# Designing an antibody Fv against a peptidase propeptide domain-containing protein

The target is a peptidase propeptide domain-containing protein from Pseudomonadota.

Target sequence, possibly a single domain of the protein: MIDNDTALEIARKRAEENGWPFGEPVWIEYRPGWLGRSGRFEIETSAGMLGSKSLFEIDAATGQILSAAYIPR

Starting Fv, numbered sequentially along each chain: VH: EVQLVESGGGLVQPGGSLRLSCAASGFTYSNFELHWVRQSPGKGLEWVARIITLLGMTRYADSVKGRFTISADTSKNTAYLQMNSLRAEDTAIYYCSRVDLFAKNPGEYWGQGTLVTVSS VL: DIQMTQSPILLSASVGDRVTITCRASQDIGDFLAWYQQRTNGSPRLLIYSASTLDSGVPSRFSGSRSGTDFTLTISSLQPEDEADYYCQQDYGFPLTFGAGTKVEIK

This is the structural model for those sequences.
């Protein structure tokens, strides 16, 4: 299982590749998997409703980006 | 015209459950960010939970984690708050607030609120 | 949790007065602060987001500013319809948190 810092770096690199904002604030939460299956990290760059966000889900076992989105505001 | 209408509030005993709904009309987009915010005389305005429908990402206040579940049905333009194991301190007016994710100039909309009273 | 400390709790002023309400964050939150108005028996209404950006349809007499962790909402010329409670809210981090509110009364 990768750690928070590794997941954040994977997300940061993808955001950089896509020209999406990535930086403070950045929030990460681990969602455990089922029955020993790997969980995922959920990463987002803003807590509020208005303003741009970068969003990521990353497989905690492989570091594969499961989904990524940019919400322009 | 955009409208949000909360429903499902009422009187419930401690330990009980309620399901709140936040129904939207007049929106042209199915993906949204939605917050539940509650208001009580003792605690003022208190953020409860948030969902972003695009990825299904949810966040909760510590006071409600494990007891409340936020969800959405984008096909019905509706969000929900399932409240279990209710306590007296959950007594409040519950508001939903919403922003459509891909509107060019998104506004922030609030419903009228629905009252939840938890009392023996 | 990030605490938002509002002052004053109660403000009484005359129509036409310049009114200022302050909010202090317990840590650096950048510009991630919103101001809300709530009239008696009404729902919260967004006035300002990102510390200083006026929401659409909000009268230009409202403005917001930041100095470090201190945030100010200003009403340049108080109107009768501005009688309400005002709340700041940080949206820098979870949990989102509100100030305790400022009641603005017309003398």
């Amino acid at each position: 299982m990768i750690d928070n810092d590794t997941a954040l770096e994977i997300a940061r690199k993808r955001a950089e590749e896509n020209g999406w904002p990535f930086g403070e604030p950045v929030w990460i939460e681990y969602r455990p998997g089922w029955l020993g299956r790997s969980g995922r990290f959920e990463i987002e760059t803003s807590a509020g409703m208005l303003g741009s966000k970068s969003l990521f889900e990353i497989d905690a076992a492989t570091g594969q980006i499961l989904s990524a989105a940019y919400i322009p505001r | 015209e955009v409208q949000l209408v909360e429903s499902g509030g009422g009187l419930v005993q401690p330990g009980g459950s309620l399901r709140l709904s936040c129904a939207a009309s007049g929106f042209t987009y199915s993906n949204f960010e939605l917050h539940w915010v509650r208001q009580s005389p003792g605690k003022g305005l208190e953020w409860v939970a948030r969902i972003i429908t695009l990825l299904g990402m949810t966040r909760y206040a510590d006071s409600v984690k494990g007891r409340f579940t936020i969800s959405a049905d984008t096909s019905k333009n509706t969000a929900y708050l399932q409240m279990n194991s209710l306590r007296a301190e959950d007594t409040a007016i519950y508001y939903c607030s919403r922003v459509d994710l891909f509107a060019k100039n998104p506004g922030e909309y609030w419903g009228q609120g629905t009252l939840v009273t938890v009392s023996s | 949790d990030i605490q938002m400390t509002q002052s004053p709790i109660l403000l009484s002023a005359s129509v036409g007065d310049r009114v200022t309400i302050t909010c202090r964050a317990s840590q650096d939150i950048g510009d991630f602060l919103a101001w809300y108005q709530q009239r008696t028996n009404g729902s919260p209404r967004l006035l300002i987001y990102s510390a200083s950006t006026l929401d659409s349809g909000v009268p230009s007499r409202f403005s917001g500013s930041r100095s470090g962790t201190d945030f100010t909402l200003t009403i340049s010329s108080l109107q009768p319809e501005d009688e309400a409670d005002y709340y700041c809210q940080q949206d820098y981090g979870f949990p989102l948190t509100f100030g305790a509110g400022t009641k603005v009364e017309i003398k």

All structures and binding effects described here are computational predictions rather than measurements.

## CDR-H3 and the neighbouring loops

What happens when the first step combines heavy-chain F102Y+K104R+N105D, in CDR-H3, with light-chain L96T, in CDR-L3? Predicted affinity falls, and the starting design remains the current lead. Heavy-chain F102 only grazes target Y70, whereas tyrosine hydrogen-bonds to its backbone and rests against target P72. Heavy-chain positions 104 and 105 make no lasting contact either way.

However, light-chain position 96 loses its faint touch on target A47, light-chain Y92 its backbone hydrogen bond to target W27, and light-chain F94 its contact with target E44. Heavy-chain E33 also leaves target M49. These losses may outweigh the new bond.

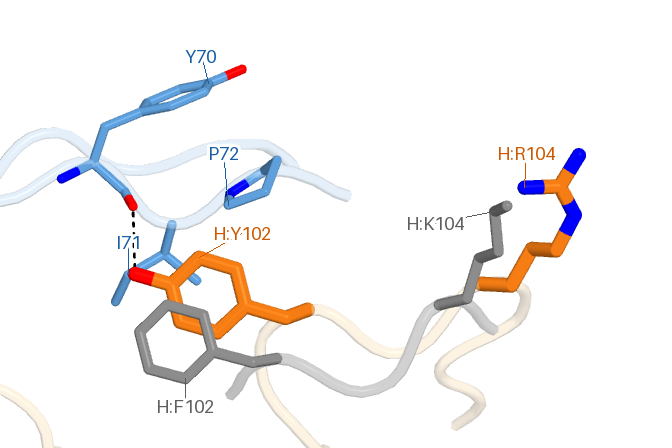
Heavy-chain F102Y+K104R near target Y70, I71 and P72, with old side chains in gray, new ones in orange and target residues in blue. The close-ups each come from a single predicted structure, whose polar contacts are dashed; the description keeps to bonds found in a majority of the models.

How does heavy-chain M57R, in CDR-H2, fare alone? Predicted binding is reduced. The methionine lies against target E42 and L55, on the target's strands, while the arginine variant cannot be placed reliably. Although a glutamate is nearby, the site seems to prefer a nonpolar side chain to a positive charge.

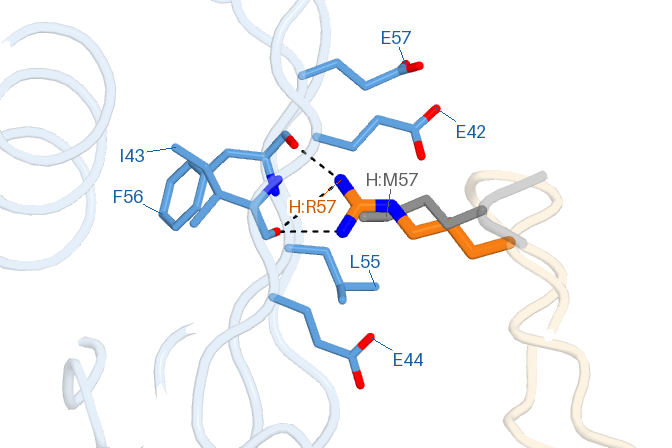
Heavy-chain M57R beside target E42, E44 and L55.

What if two side chains go at once, in heavy-chain R59G+L101G? The predicted loss is large. In the current lead, R59 of CDR-H2 forms salt bridges with target E29 and E44, and L101 of CDR-H3 leans on target I71. Glycine can supply neither interaction, and no dependable binding arrangement emerges. Either mutation, or both, could be responsible.

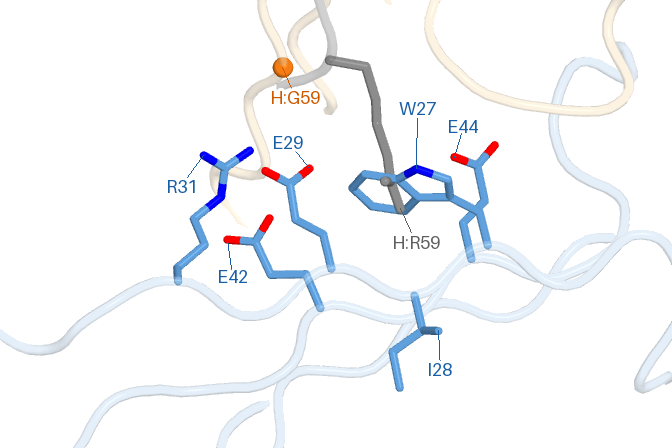
Heavy-chain R59G with target W27, E29 and E44.

Does heavy-chain D100G, in CDR-H3, make a difference? It does: predicted affinity falls. The aspartate has no stable contact with the target, and the glycine merely brushes target R73, but heavy-chain E33 loses its contact with target M49. Perhaps the aspartate supports a loop shape that flexible glycine holds less well.

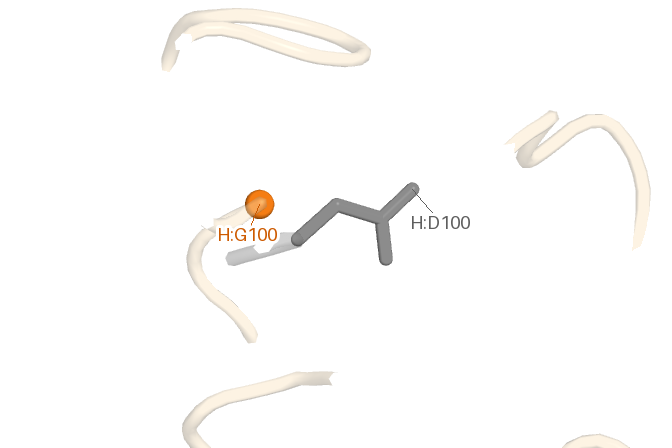
Heavy-chain D100G, with no target residue near enough to draw.

And heavy-chain R98F, at the base of the same loop? Predicted binding is essentially unchanged, so the starting design stays. Arginine and phenylalanine both just skim target M49, which may be why such different chemistry matters so little.

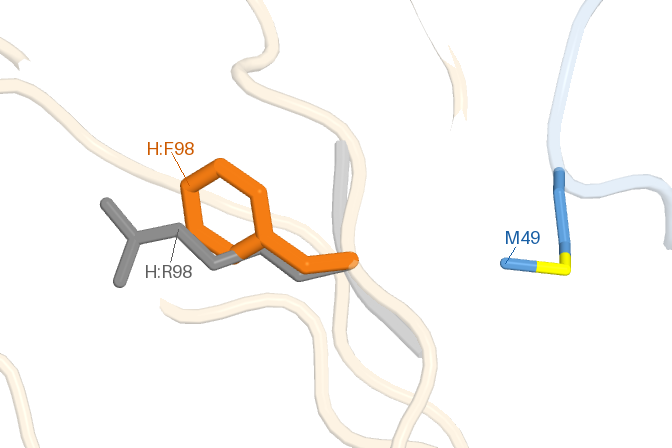
Heavy-chain R98F near target M49.

## CDR-H2 and the target's strands

What does heavy-chain M57F do? Predicted affinity rises, and this variant becomes the current lead. Phenylalanine keeps methionine's contacts with target E42 and L55 and adds target E44. Elsewhere, heavy-chain L55 now meets target S67, and heavy-chain P106 meets target R73. A flat, rigid ring plausibly covers the target's leucine and the carbon stems of its glutamates better than a flexible chain does.

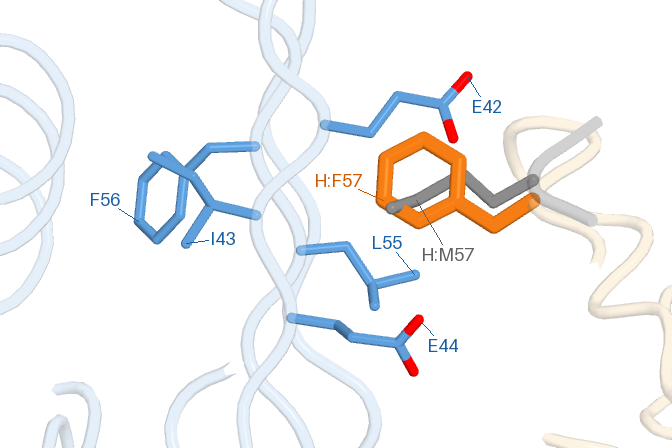
Heavy-chain M57F beside target E42, E44 and L55.

Where does heavy-chain T58I with light-chain Y92R take us? To a predicted loss, so neither is kept. Heavy-chain T58 makes a backbone hydrogen bond to target R31, while isoleucine has only glancing contacts with target E29, R31 and E42. In CDR-L3, the arginine retains tyrosine's contact with target P25 and adds a salt bridge to target E24. That charge pair may not repay the lost bond, though the two mutations are not separated.

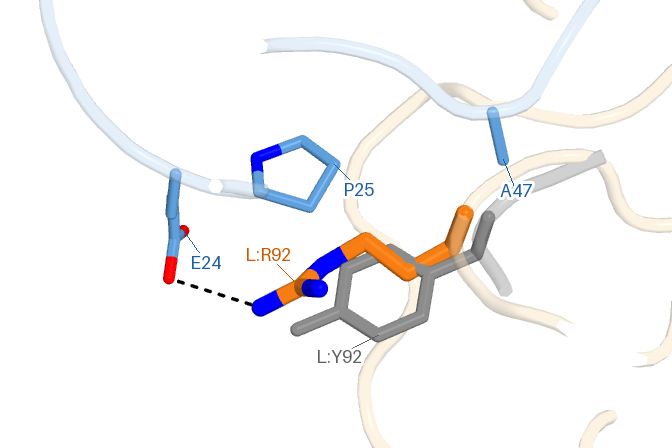
Light-chain Y92R with target E24, P25 and A47.

What comes of heavy-chain L54I+L55K+F57W together with light-chain L96F? Predicted affinity falls sharply. Heavy-chain position 54 lets go of target A69 and I71. Lysine at 55 trades close contact with target L55 and S67 for a loose approach to target E57 and S67. The tryptophan spreads over target E42, I43, L55, F56 and E57 but leaves E44.

Light-chain position 96 shifts its marginal contact from target A47 to M49, and heavy-chain E33 comes away from that methionine. Lost hydrophobic packing is a plausible cause, and the larger ring may also crowd its neighbours.

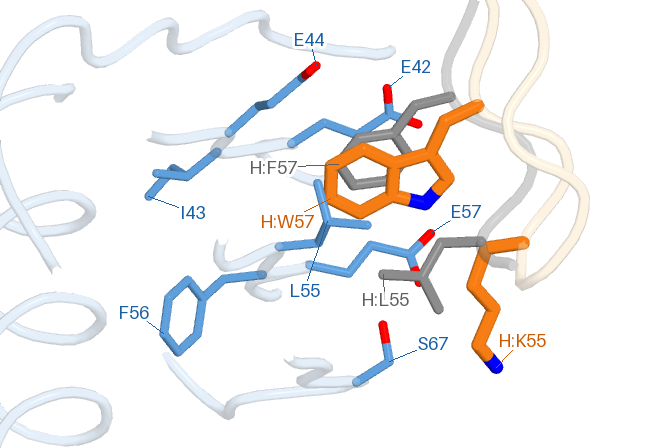
Heavy-chain L55K+F57W near target E42, L55, E57 and S67.

How about heavy-chain L55F paired with light-chain D55Y? Predicted binding is improved, and both mutations pass into the current lead. The phenylalanine retains target L55 and S67 and extends to A68 and A69, although heavy-chain L54 loses its packing against target A69 and I71. In CDR-L2, tyrosine reaches target L50, where aspartate had no regular partner. Both rings cover nonpolar surface, so either could contribute.

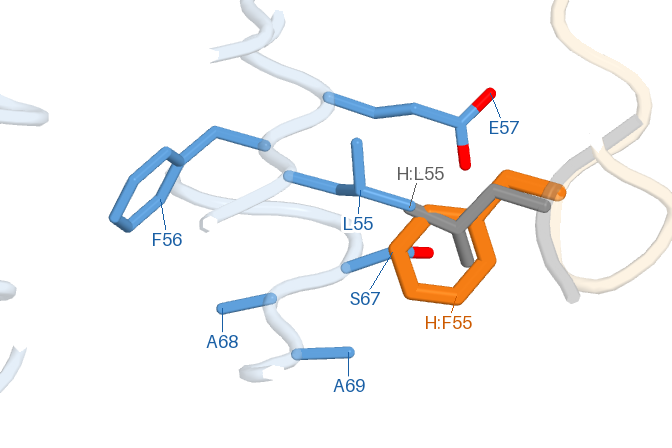
Heavy-chain L55F with target L55, S67, A68 and A69.

## The light chain and nearby heavy-chain loops

What follows from heavy-chain L54V with light-chain G30R+T53I+D91T? Predicted affinity stays about level, and the set is left behind. The valine settles against target L55, heavy-chain T58 gains a hydrogen bond to target R31, and light-chain R30 creates a salt bridge with target E24. Light-chain position 53 stays out of contact, while 91 exchanges its fit against target G48 for slight contacts with target W27 and M49. The effects may cancel.

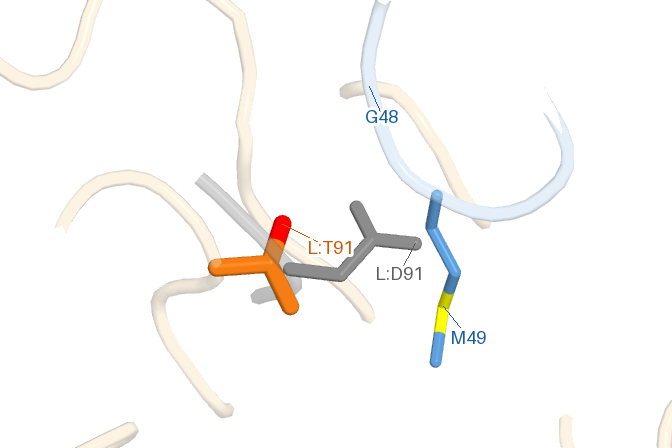
Light-chain D91T beside target G48 and M49.

How does the design respond to light-chain Y49R+Y92A? Predicted binding is reduced. At framework position 49, arginine still lies against target L50. Alanine at 92 gives up tyrosine's hydrogen bond to target E24 and its contact with target P25, though it gains a backbone hydrogen bond to target W27, and light-chain L96 closes on target A47. Aromatic rings suit proline and leucine surfaces, so removing either tyrosine could be costly.

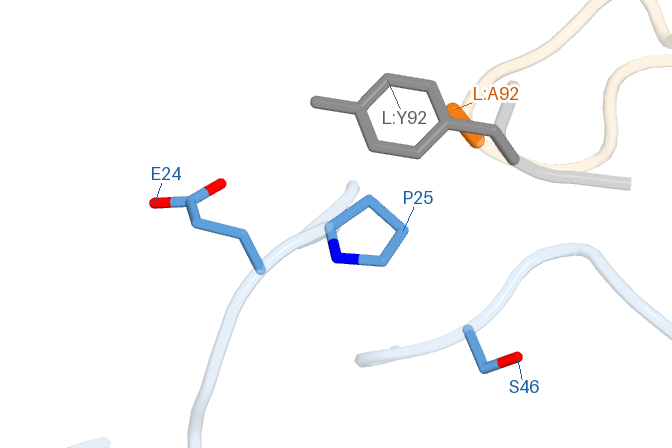
Light-chain Y92A near target E24, P25 and S46.

What about heavy-chain G56N, in CDR-H2, by itself? There is no clear predicted gain or loss, and the current lead stands. Neither glycine nor asparagine engages the target consistently, which suggests there is room here for a small polar side chain.

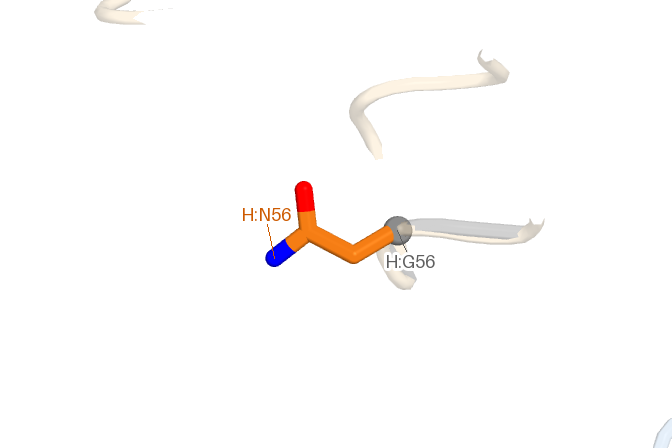
Heavy-chain G56N, with no target residue close enough to show.

What is the effect of heavy-chain R59P with light-chain F32Y? Predicted binding is greatly reduced. In the current lead, heavy-chain R59 pairs with target E29 and E44, and light-chain F32, in CDR-L1, sits against target P25. The variant's placement is too uncertain to read contacts from. Proline removes the charge and constrains the backbone, and the earlier loss involving R59G also casts suspicion on this position.

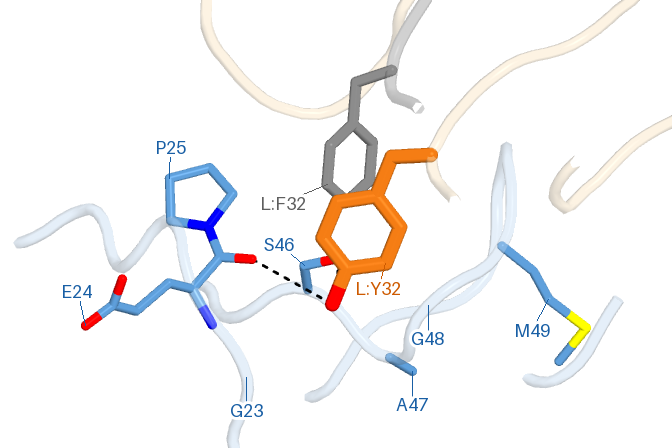
Light-chain F32Y near target E24, P25 and A47.

What does light-chain F32N do alone? Predicted affinity holds roughly steady, and the mutation is not adopted in this step. Asparagine gives up the ring's contact with target P25, and heavy-chain V99 parts from target L50. Both contacts therefore appear dispensable.

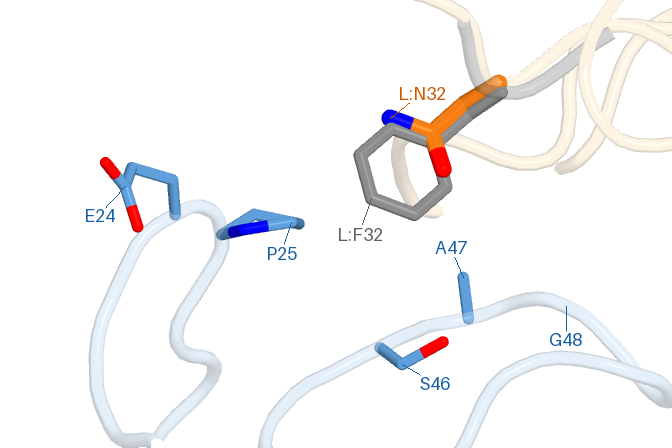
Light-chain F32N beside target E24, P25 and A47.

And if heavy-chain G56N+N105D+G107R accompanies light-chain F32N? The result is a predicted gain, and all four enter the current lead. Heavy-chain N56 lightly touches target E42, and light-chain N32 keeps only a trace of the contact with target P25. Heavy-chain positions 105 and 107, in CDR-H3, have no lasting target contact before or after. Light-chain Y92 recovers its backbone hydrogen bond to target W27, while heavy-chain V99 leaves target L50.

These contacts do not readily explain the gain. Since G56N and F32N are each neutral alone, the CDR-H3 mutations or the combination may act indirectly, perhaps through loop shape.

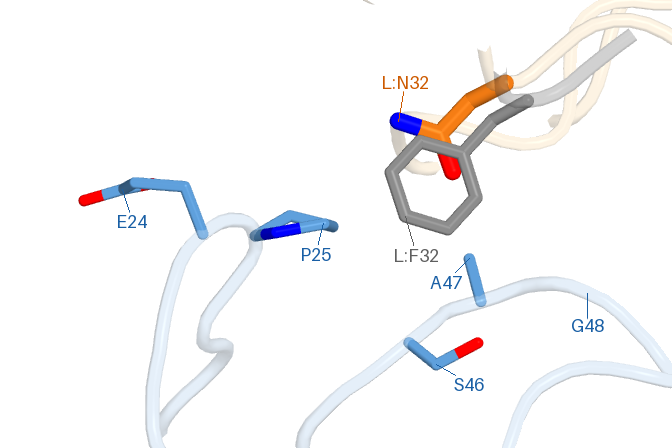
Light-chain F32N with target P25, S46 and G48.

## CDR-H2 and CDR-L3

What happens with heavy-chain F55Y+T58S+R59D and light-chain Y92V? Predicted affinity falls steeply. The original residues engage the patch around target L55, along with target R31, E29, E44, P25 and W27, but the variant yields no trustworthy complex. Aspartate at heavy-chain 59 would face two glutamates, so repulsion is a likely contributor, though the other mutations may share the blame.

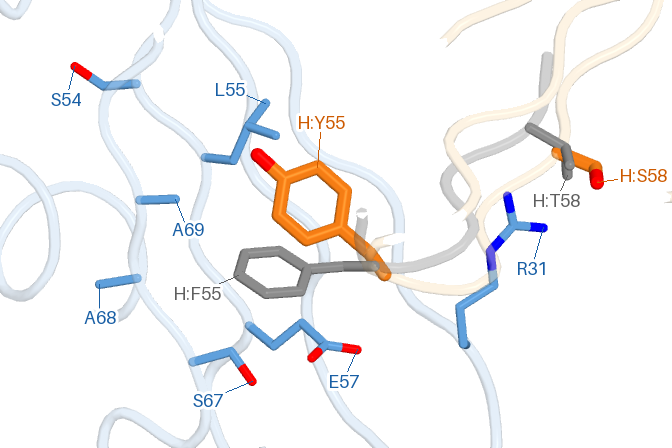
Heavy-chain F55Y+T58S, overlaid on the earlier design's pose, near target R31, L55 and S67.

How does heavy-chain H35L+I52M+F55M with light-chain L96D compare? It brings a predicted loss. In the heavy chain, position 35 still meets target M49, 52 swaps target K53 for I71 while keeping target L55, and 55 loses target A68. Light-chain position 96 no longer grazes target A47.

Further off, heavy-chain R59 loses its salt bridge to target E44, and heavy-chain E33 comes close to that like charge. Heavy-chain E108 leaves target M49, and light-chain F94 leaves target A47. New contacts from heavy-chain L54 to target I71 and heavy-chain R59 to target W27 apparently cannot compensate.

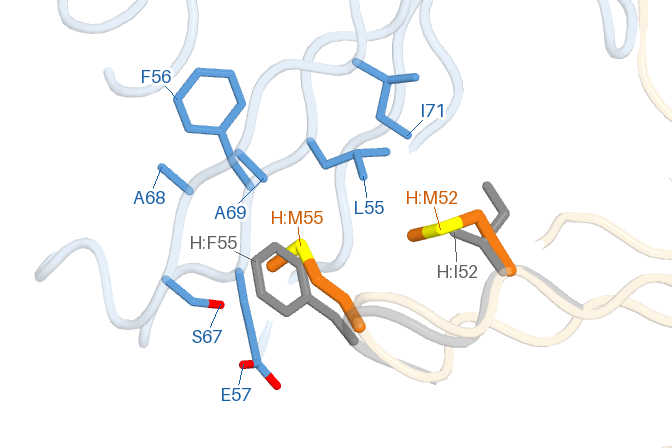
Heavy-chain I52M+F55M with target L55, A68, A69 and I71.

What does heavy-chain F55L+T58N bring? Predicted binding is reduced, and the current lead stays. Leucine reaches target L55 and S67 but misses A68 and A69, while asparagine preserves the backbone hydrogen bond to target R31. Light-chain Y92 loses its bond to target W27, although heavy-chain R59 gains contact with that residue and light-chain N32 with target P25. The result fits a preference for phenylalanine at heavy-chain 55 without isolating it.

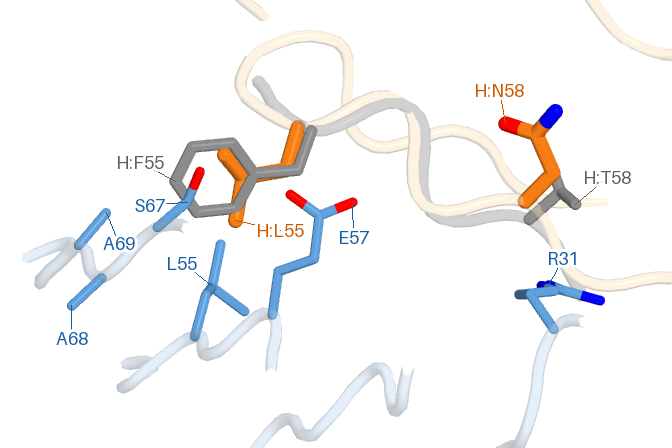
Heavy-chain F55L+T58N near target R31, L55, A68 and A69.

## The interface as a whole

The best design carries heavy-chain L55F+G56N+M57F+N105D+G107R and light-chain F32N+D55Y. Its predicted binding is greatly improved over the start, and its interface is modelled with confidence.

Its sequence: VH: EVQLVESGGGLVQPGGSLRLSCAASGFTYSNFELHWVRQSPGKGLEWVARIITLFNFTRYADSVKGRFTISADTSKNTAYLQMNSLRAEDTAIYYCSRVDLFAKDPREYWGQGTLVTVSS VL: DIQMTQSPILLSASVGDRVTITCRASQDIGDNLAWYQQRTNGSPRLLIYSASTLYSGVPSRFSGSRSGTDFTLTISSLQPEDEADYYCQQDYGFPLTFGAGTKVEIK

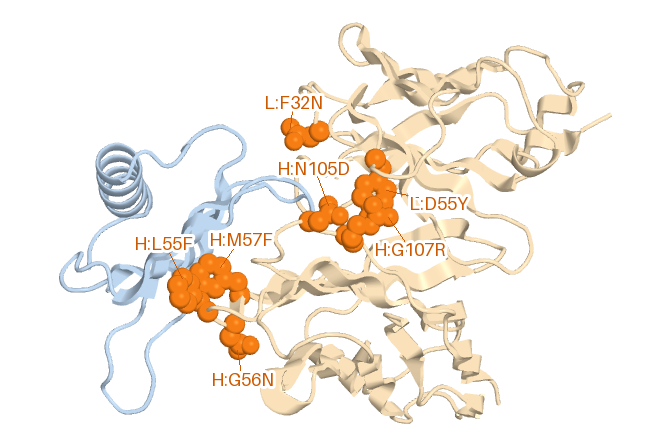
The final complex, with the target in pale blue, the binder in pale orange and side chains that differ from the start as orange spheres.

So what does this target want from a binder? On its strands, the predictions favor aromatic cover from CDR-H2. The clearest case is phenylalanine at heavy-chain 57, over target E42, E44, L55 and E57. Phenylalanine at heavy-chain 55, over target L55 and S67 to A69, has support from combined mutations. Beside these rings, the predictions favor positive charge, with heavy-chain R59 facing target E29 and E44 and heavy-chain R50 also pairing with E44.

On the target's loops, the favored design surrounds M49 with heavy-chain E33, H35, V99 and E108, and flanks target L50 with light-chain Y49 and Y55. The aromatic light-chain Y92 and F94 cover target P25, W27 and A47, while the nonpolar heavy-chain L101, F102 and P106 meet target I71 to R73.

The predictions argue against arginine at heavy-chain 57 and glycine at heavy-chain 100. Every variant replacing heavy-chain R59 shows a large predicted loss, and those replacing heavy-chain T58 or light-chain Y92 or L96 also lose, always alongside other mutations. An added salt bridge or hydrogen bond does not ensure a predicted gain, so judge each by what happens to the rest of the interface.